The target, a ribosome hibernation promoting factor from Pseudomonadota: MQIDIQSRHFTLTEALRGYIKRRLGFALGSRDEHIRRVRVRLSDVNGPKGGDDKCCHVQVTLEHLPDIVIKDTEADLYRAIDRAADRADRTLGRRLARQRTRGRSTAMRPQLTTAEIL

The starting binder, a nanobody: QVQLQESGGGLVQAGGSLRLSCAASGSISSISLMGWYRQAPGKEREFVAAITSYGRTDYADSVKGRFTISRDNAKNTVYLQMNSLKPEDTAVYYCAVPVVDRVIKEYWGQGTQVTVSS

Predicted complex (target, then binder):
């Protein structure tokens, strides 16, 4: 699974880069065969102002489905990363489950095409 | 500035245990992530473990199940309990604290030597 990390307002330090890769690897790694690329963008929305101003943008490019895009904004950058990763994991899981359900309700072919020919 | 003081290293037999501590002090408004890295002679520094202020932990695969990271937020102190030590764990262990403010800076301790004899 390829993870590309970009930062607009933060230096990508060894600790920050490592944390993002480990956190996304944990969150998404069980579904690696469905994932083409993960892109992470970090930014500081309003600079030194207080409040929720650290943003983690996660874009998951899938093999055969539309991209998943998560944007999470928190006061703590590491919390924004954690929550974005958790949300991406849950969204991917729901989307893959929905794909299987739709495939079952409309799919007559993997099993039935072979049987029909016979 | 942030100052980091590691302690708890030493010489131990294989299978033994050590507990490392790292106290952070200085001009800090808050510390989100605290972590441990290690470097053996002639090797690149590698990640060992990290913990957030809200309790999320992260471990290198090589230490999972043997090492436990914890922290005391009131003291800005992180601990690494190292059990079932192996000669491969021999390294200088560094405490690392990334501080996210207007920029990201990484502060590193001077390191504490851990030597595991067979």
């Amino acid at each position: 699974m390829q993870i590309d990390i970009q930062s607009r307002h933060f230096t990508l330090t060894e600790a920050l880069r490592g944390y993002i890769k480990r956190r996304l690897g944990f969150a998404l790694g069980s579904r690696d065969e469905h994932i083409r690329r993960v892109r992470v963008r970090l930014s500081d929305v309003n600079g030194p102002k207080g409040g929720d101003d650290k943003c983690c943008h996660v874009q998951v490019t899938l093999e055969h489905l539309p991209d998943i895009v998560i944007k999470d904004t928190e006061a703590d950058l590491y919390r924004a990363i954690d929550r974005a990763a958790d949300r991406a994991d849950r969204t991917l899981g729901r989307r893959l489950a929905r794909q299987r359900t739709r495939g079952r309700s409309t799919a007559m072919r993997p099993q039935l095409t072979t049987a029909e020919i016979l | 500035q942030v100052q980091l003081q590691e302690s708890g290293g030493g010489l131990v037999q294989a299978g033994g245990s050590l507990r490392l501590s790292c106290a952070a002090s200085g001009s800090i408004s808050s510390i989100s992530l605290m972590g441990w890295y290690r470097q053996a002679p002639g090797k690149e520094r590698e990640f060992v473990a990290a913990i957030t202020s809200y309790g999320r932990t992260d471990y290198a695969d090589s230490v999972k199940g043997r090492f436990t990271i914890s922290r005391d937020n009131a003291k800005n102190t992180v601990y690494l309990q190292m059990n079932s030590l192996k000669p491969e764990d021999t390294a200088v262990y560094y405490c690392a604290v990334p501080v996210v403010d207007r920029v990201i800076k990484e502060y590193w301790g001077q390191g504490t030597q851990v030597t595991v004899s067979s």

Residues are numbered sequentially along each chain, not by an antibody scheme. All structures and effects on binding here were predicted computationally, not measured in a laboratory.

The site spanned two target helices and their neighbouring loops. One helix carried Glu14, Ala15, Tyr19, Arg22 and Arg23, and the other Tyr78, Arg79 and Asp82. The binder's CDR1 and CDR2 loops reached both helices, its CDR3 lay along target Phe10 and Thr13, and its framework met target Glu14 and Arg22.

The binder with P98D was predicted to be a far weaker hit than the starting design. Its CDR3 proline had rested against target Ala15 and Tyr78. The variant could not be placed reliably on the target, so no new contacts explained the loss.

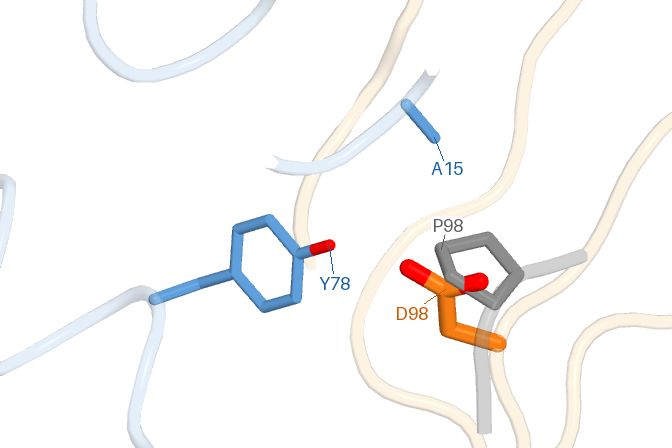
P98D laid onto the earlier design's pose near target Ala15 and Tyr78, with the old side chain gray, the new one orange and target residues blue. Each close-up shows one of several predicted models, with close polar atoms joined by dashes; the description keeps to bonds found in a majority of the models.

Engineered into the starting design, Y54Q+I104A loosened predicted binding. In CDR2, Tyr54 had hydrogen-bonded to target Asp82 and the backbone of Tyr78 and Arg79, whereas glutamine only grazed Arg79. In CDR3, Ile104 had nestled against target Phe10, Thr13 and Leu16, a patch that alanine hardly reached. Either loss could have been responsible.

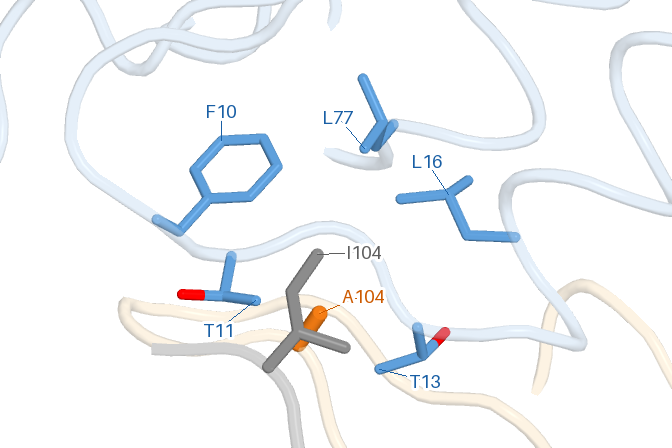
I104A beside target Phe10, Thr13 and Leu16.

The Y54G variant's predicted affinity decreased sharply. Glycine kept none of the tyrosine's hydrogen bonds or its packing against target Arg79 and Asp82. This single change suggested that a large ring with a polar tip helped anchor CDR2.

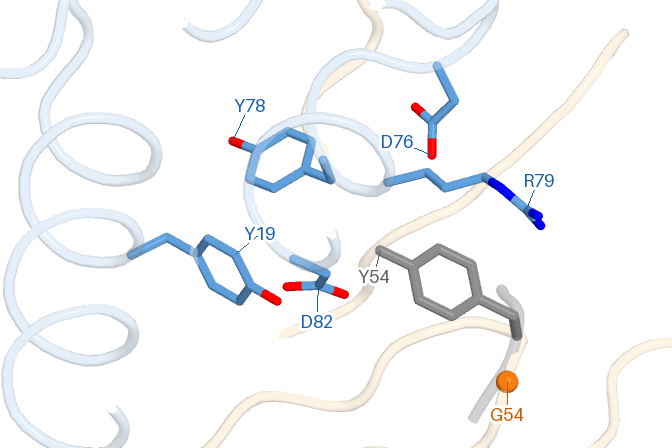
Y54G beside target Tyr78, Arg79 and Asp82.

With D58E+D101L, the binder was a weaker predicted hit. In CDR2, Asp58 had formed a salt bridge with target Arg22, but the longer glutamate paired with Arg23 and leaned on Tyr19 instead. In CDR3, leucine lost Asp101's faint contacts, and binder Glu106 lost its hydrogen bond to target Thr13. Reach may matter as well as charge at position 58, though neither change was tested alone.

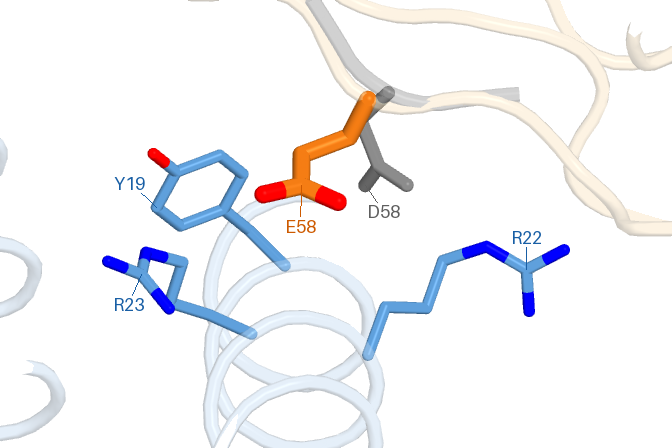
D58E among target Tyr19, Arg22 and Arg23.

Introducing T57P roughly preserved modelled binding. Neither threonine nor proline at this CDR2 position made lasting contact with the target, which probably explained the tolerance. The change was not kept.

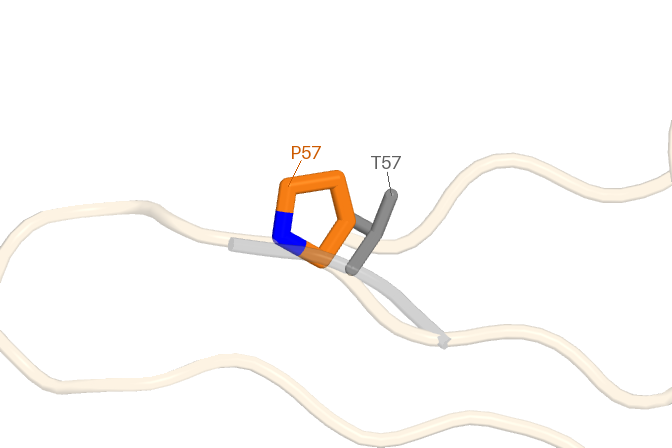
T57P, with no target residue near enough to draw.

Computed affinity fell steeply for the L33G variant. In CDR1, Leu33 had touched target Tyr19 and Tyr78, one from each helix, and glycine held neither. Nearby contacts rearranged, but apparently could not replace this hydrophobic bridge.

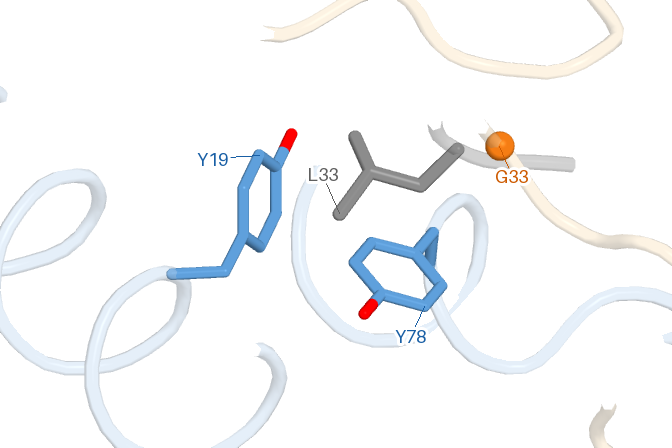
L33G beside target Tyr19 and Tyr78.

The binder carrying E106S was a much weaker hit in the prediction. The CDR3 glutamate had hydrogen-bonded to target Thr13 and the backbone of Ala15. Serine may have been too short to do the same, although the variant's placement was too uncertain to tell.

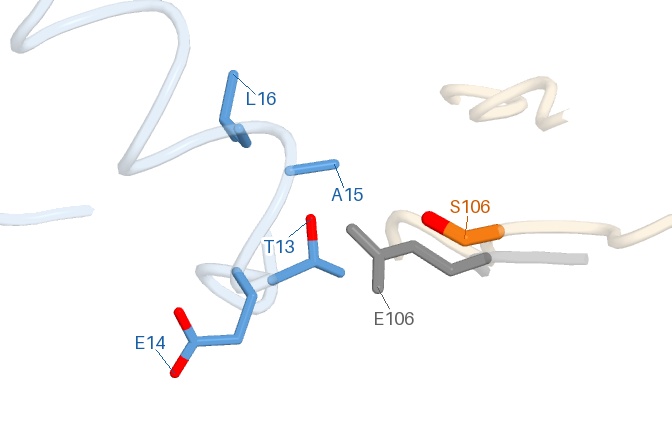
E106S near target Thr13, Glu14 and Ala15.

Made in the starting design, V103T tightened predicted binding. The CDR3 valine had no consistent target contact, and threonine only brushed target His9, while binder Glu106 lost its contacts with target Ala15. The contacts did not explain the gain, but this variant became the best design so far.

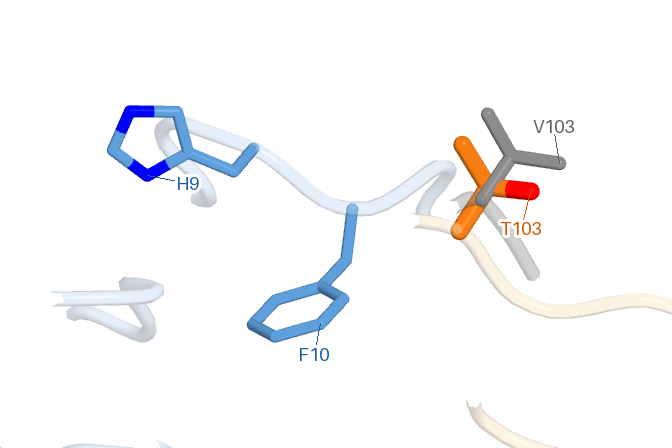
V103T near target His9 and Phe10.

With I31N added to that design, predicted affinity decreased. In CDR1, asparagine met target Asp76, where isoleucine had made no stable contact. Other contacts formed too, but binder Tyr54 stopped packing against target Asp82, which may have outweighed them.

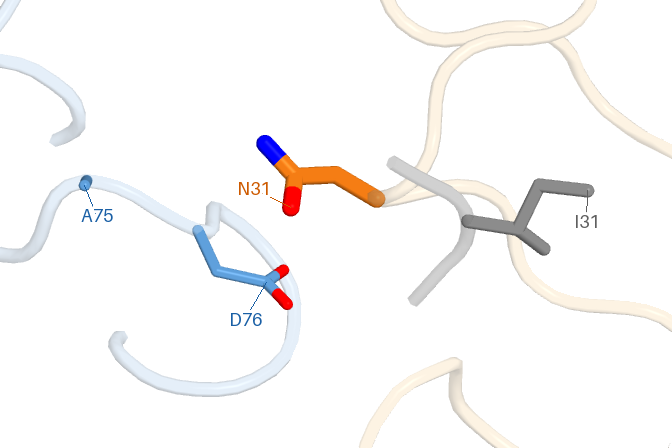
I31N beside target Ala75 and Asp76.

The binder with L33P was predicted to be a far weaker hit than the best design so far. Proline still reached target Tyr78 but not Tyr19, and binder Ser32 and Tyr54 lost hydrogen bonds to the target. As with glycine, the result suggested a need to span both rings, and proline may also have distorted the backbone.

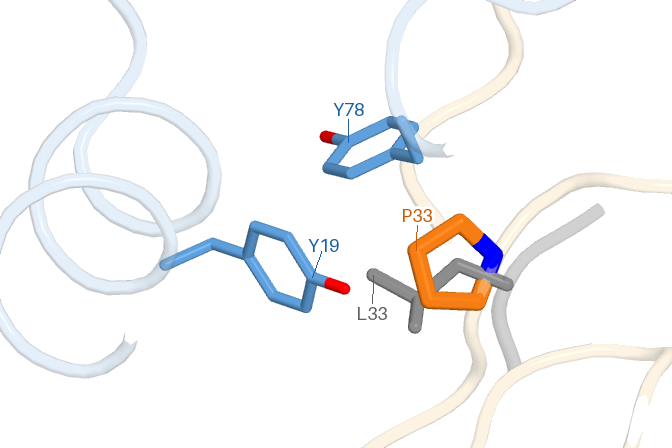
L33P beside target Tyr19 and Tyr78.

Together, Y54E+D101G loosened modelled binding. Glutamate traded the tyrosine's hydrogen bonds for a salt bridge with target Arg79, but sat close to the like-charged Asp82. Glycine retained light contacts with target Phe10, Asp44 and Lys54. The contacts pointed toward position 54, though the two effects could not be separated.

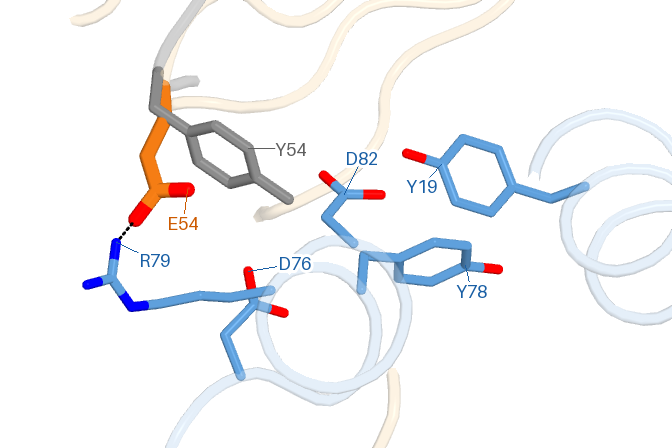
Y54E beside target Tyr78, Arg79 and Asp82.

The R56F variant's expected affinity dropped greatly. In CDR2, Arg56 had formed salt bridges with target Asp82 and Asp86, despite lying near the positive Arg23. Phenylalanine lay against target Tyr19 and Arg23, but the lost charge pairing seemed worth more than this packing or any relief from repulsion.

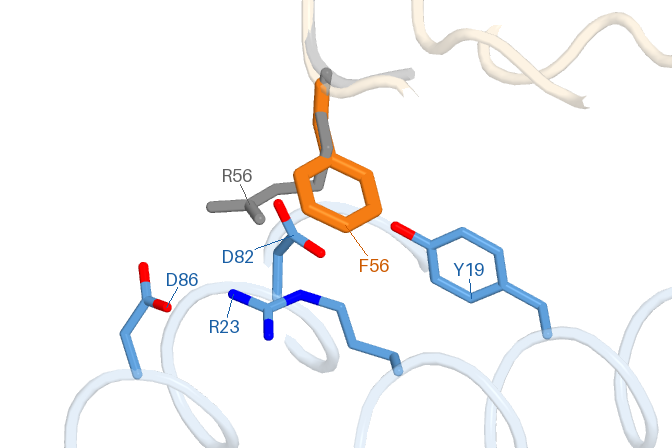
R56F among target Tyr19, Arg23, Asp82 and Asp86.

R102T made the binder a weaker predicted hit. The CDR3 arginine had formed a salt bridge with target Asp44, which the short, neutral threonine scarcely reached. Binder Val100 also came away from target Phe10, so the bridge may have helped position the loop.

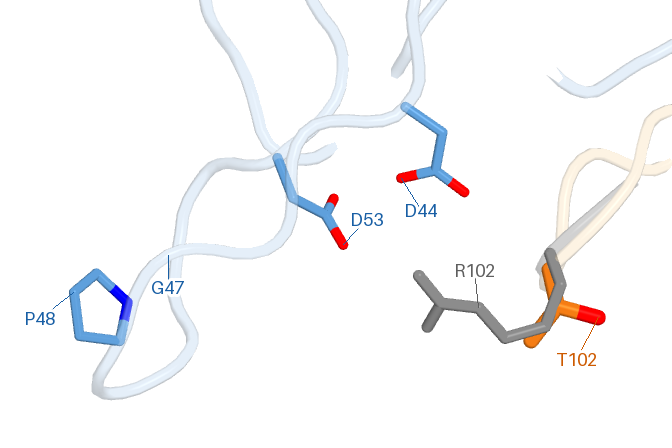
R102T near target Asp44, Pro48 and Asp53.

Engineered into the best design so far, D58M+P98L greatly loosened predicted binding. It removed both the aspartate paired with target Arg22 and the proline lying against target Tyr78. No dependable binding arrangement emerged, and the loss could not be assigned to either change.

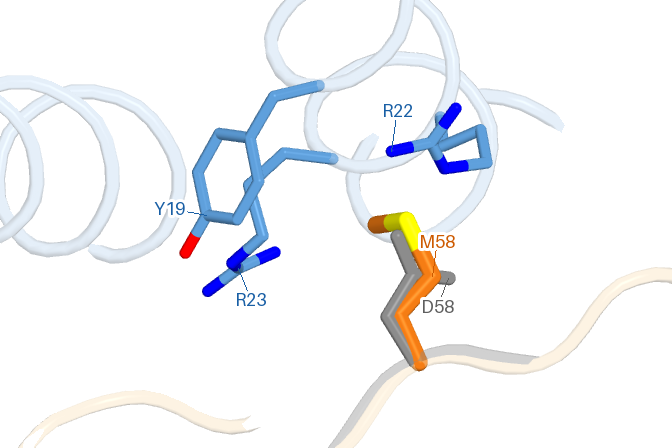
D58M laid onto the earlier design's pose near target Tyr19, Arg22 and Arg23.

The P98E variant's predicted affinity increased. Where proline had simply touched target Tyr78, glutamate hydrogen-bonded to target Thr13 and Tyr78 and rested against Ala15. A carboxylate can accept bonds from hydroxyl groups, which plausibly suited this spot. Binder Ser32 lost its bond to target Asp76, while packing around target Tyr19 and Tyr78 grew. P98E joined V103T in the best design so far.

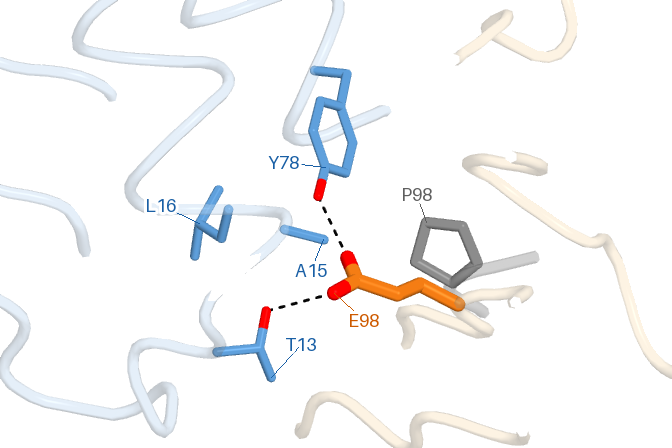
P98E among target Thr13, Ala15 and Tyr78.

The binder with D58Y was computed to be a far weaker hit. Its position on the target was unresolved, but a bulky, neutral tyrosine could not reproduce the salt bridge with target Arg22. This fitted a preference for a short acid here.

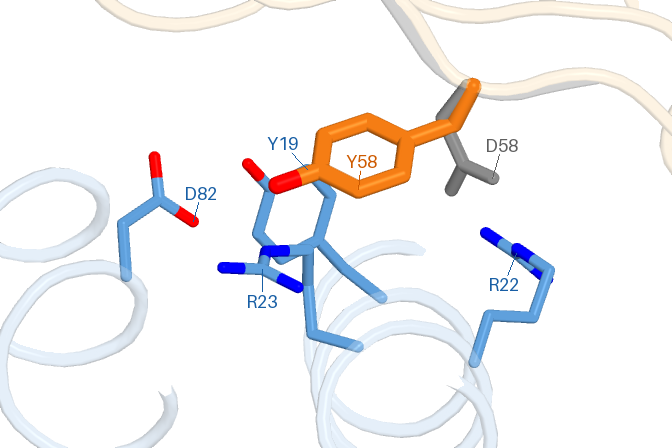
D58Y laid onto the earlier design's pose near target Tyr19, Arg22 and Arg23.

Added to the best design so far, I31N+E98D tightened predicted binding, and both changes were kept. Unlike isoleucine, Asn31 hydrogen-bonded to the backbone of target Ala75 and Leu77 and lay against Asp76. Binder Asp98 kept the bond to target Thr13 but lost the one to Tyr78, a residue that binder Val100 now contacted. Asn31 and Asp98 had each fared worse when introduced singly into earlier designs, so their value apparently depended on the surrounding sequence, and neither could take sole credit.

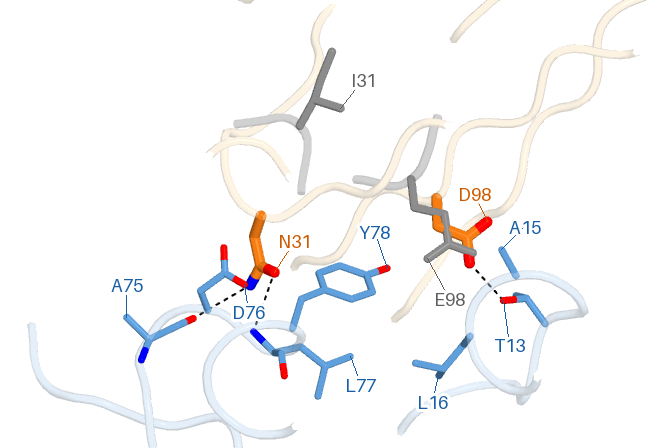
I31N+E98D with target Thr13, Ala75, Asp76, Leu77 and Tyr78.

That variant was the best overall. It differed from the start by I31N+P98D+V103T and was predicted to bind far better, with a confidently modelled interface.

Its sequence: QVQLQESGGGLVQAGGSLRLSCAASGSISSNSLMGWYRQAPGKEREFVAAITSYGRTDYADSVKGRFTISRDNAKNTVYLQMNSLKPEDTAVYYCAVDVVDRTIKEYWGQGTQVTVSS

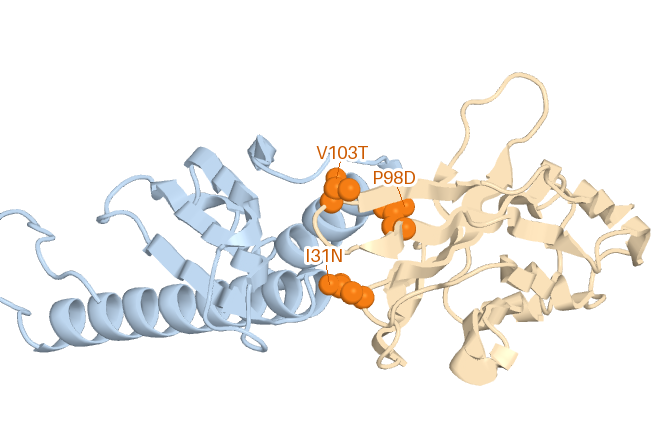
The whole final complex, with the target pale blue, the binder pale orange and the side chains that differ from the start as orange spheres.

Against this target, the predictions favor a hydrophobic centre flanked by well-placed polar groups. Binder Leu33 spans target Tyr19 and Tyr78, while binder Val100 and Ile104 cover the patch around target Phe10. In CDR2, they favor tyrosine at 54 for packing and hydrogen bonds, arginine at 56 facing target Asp82, and aspartate at 58 facing target Arg22. In CDR3, they favor glutamate at 106 bonding to target Thr13, arginine at 102 and, for unclear reasons, threonine at 103.

An acid at binder position 98 and asparagine at 31 are favored only in context: the acid succeeded in designs carrying Thr103, and the asparagine only alongside Asp98 and Thr103. The predictions argue against glycine or proline at 33, giving up the ring at 54, and removing the charges at 56, 58, 102 or 106.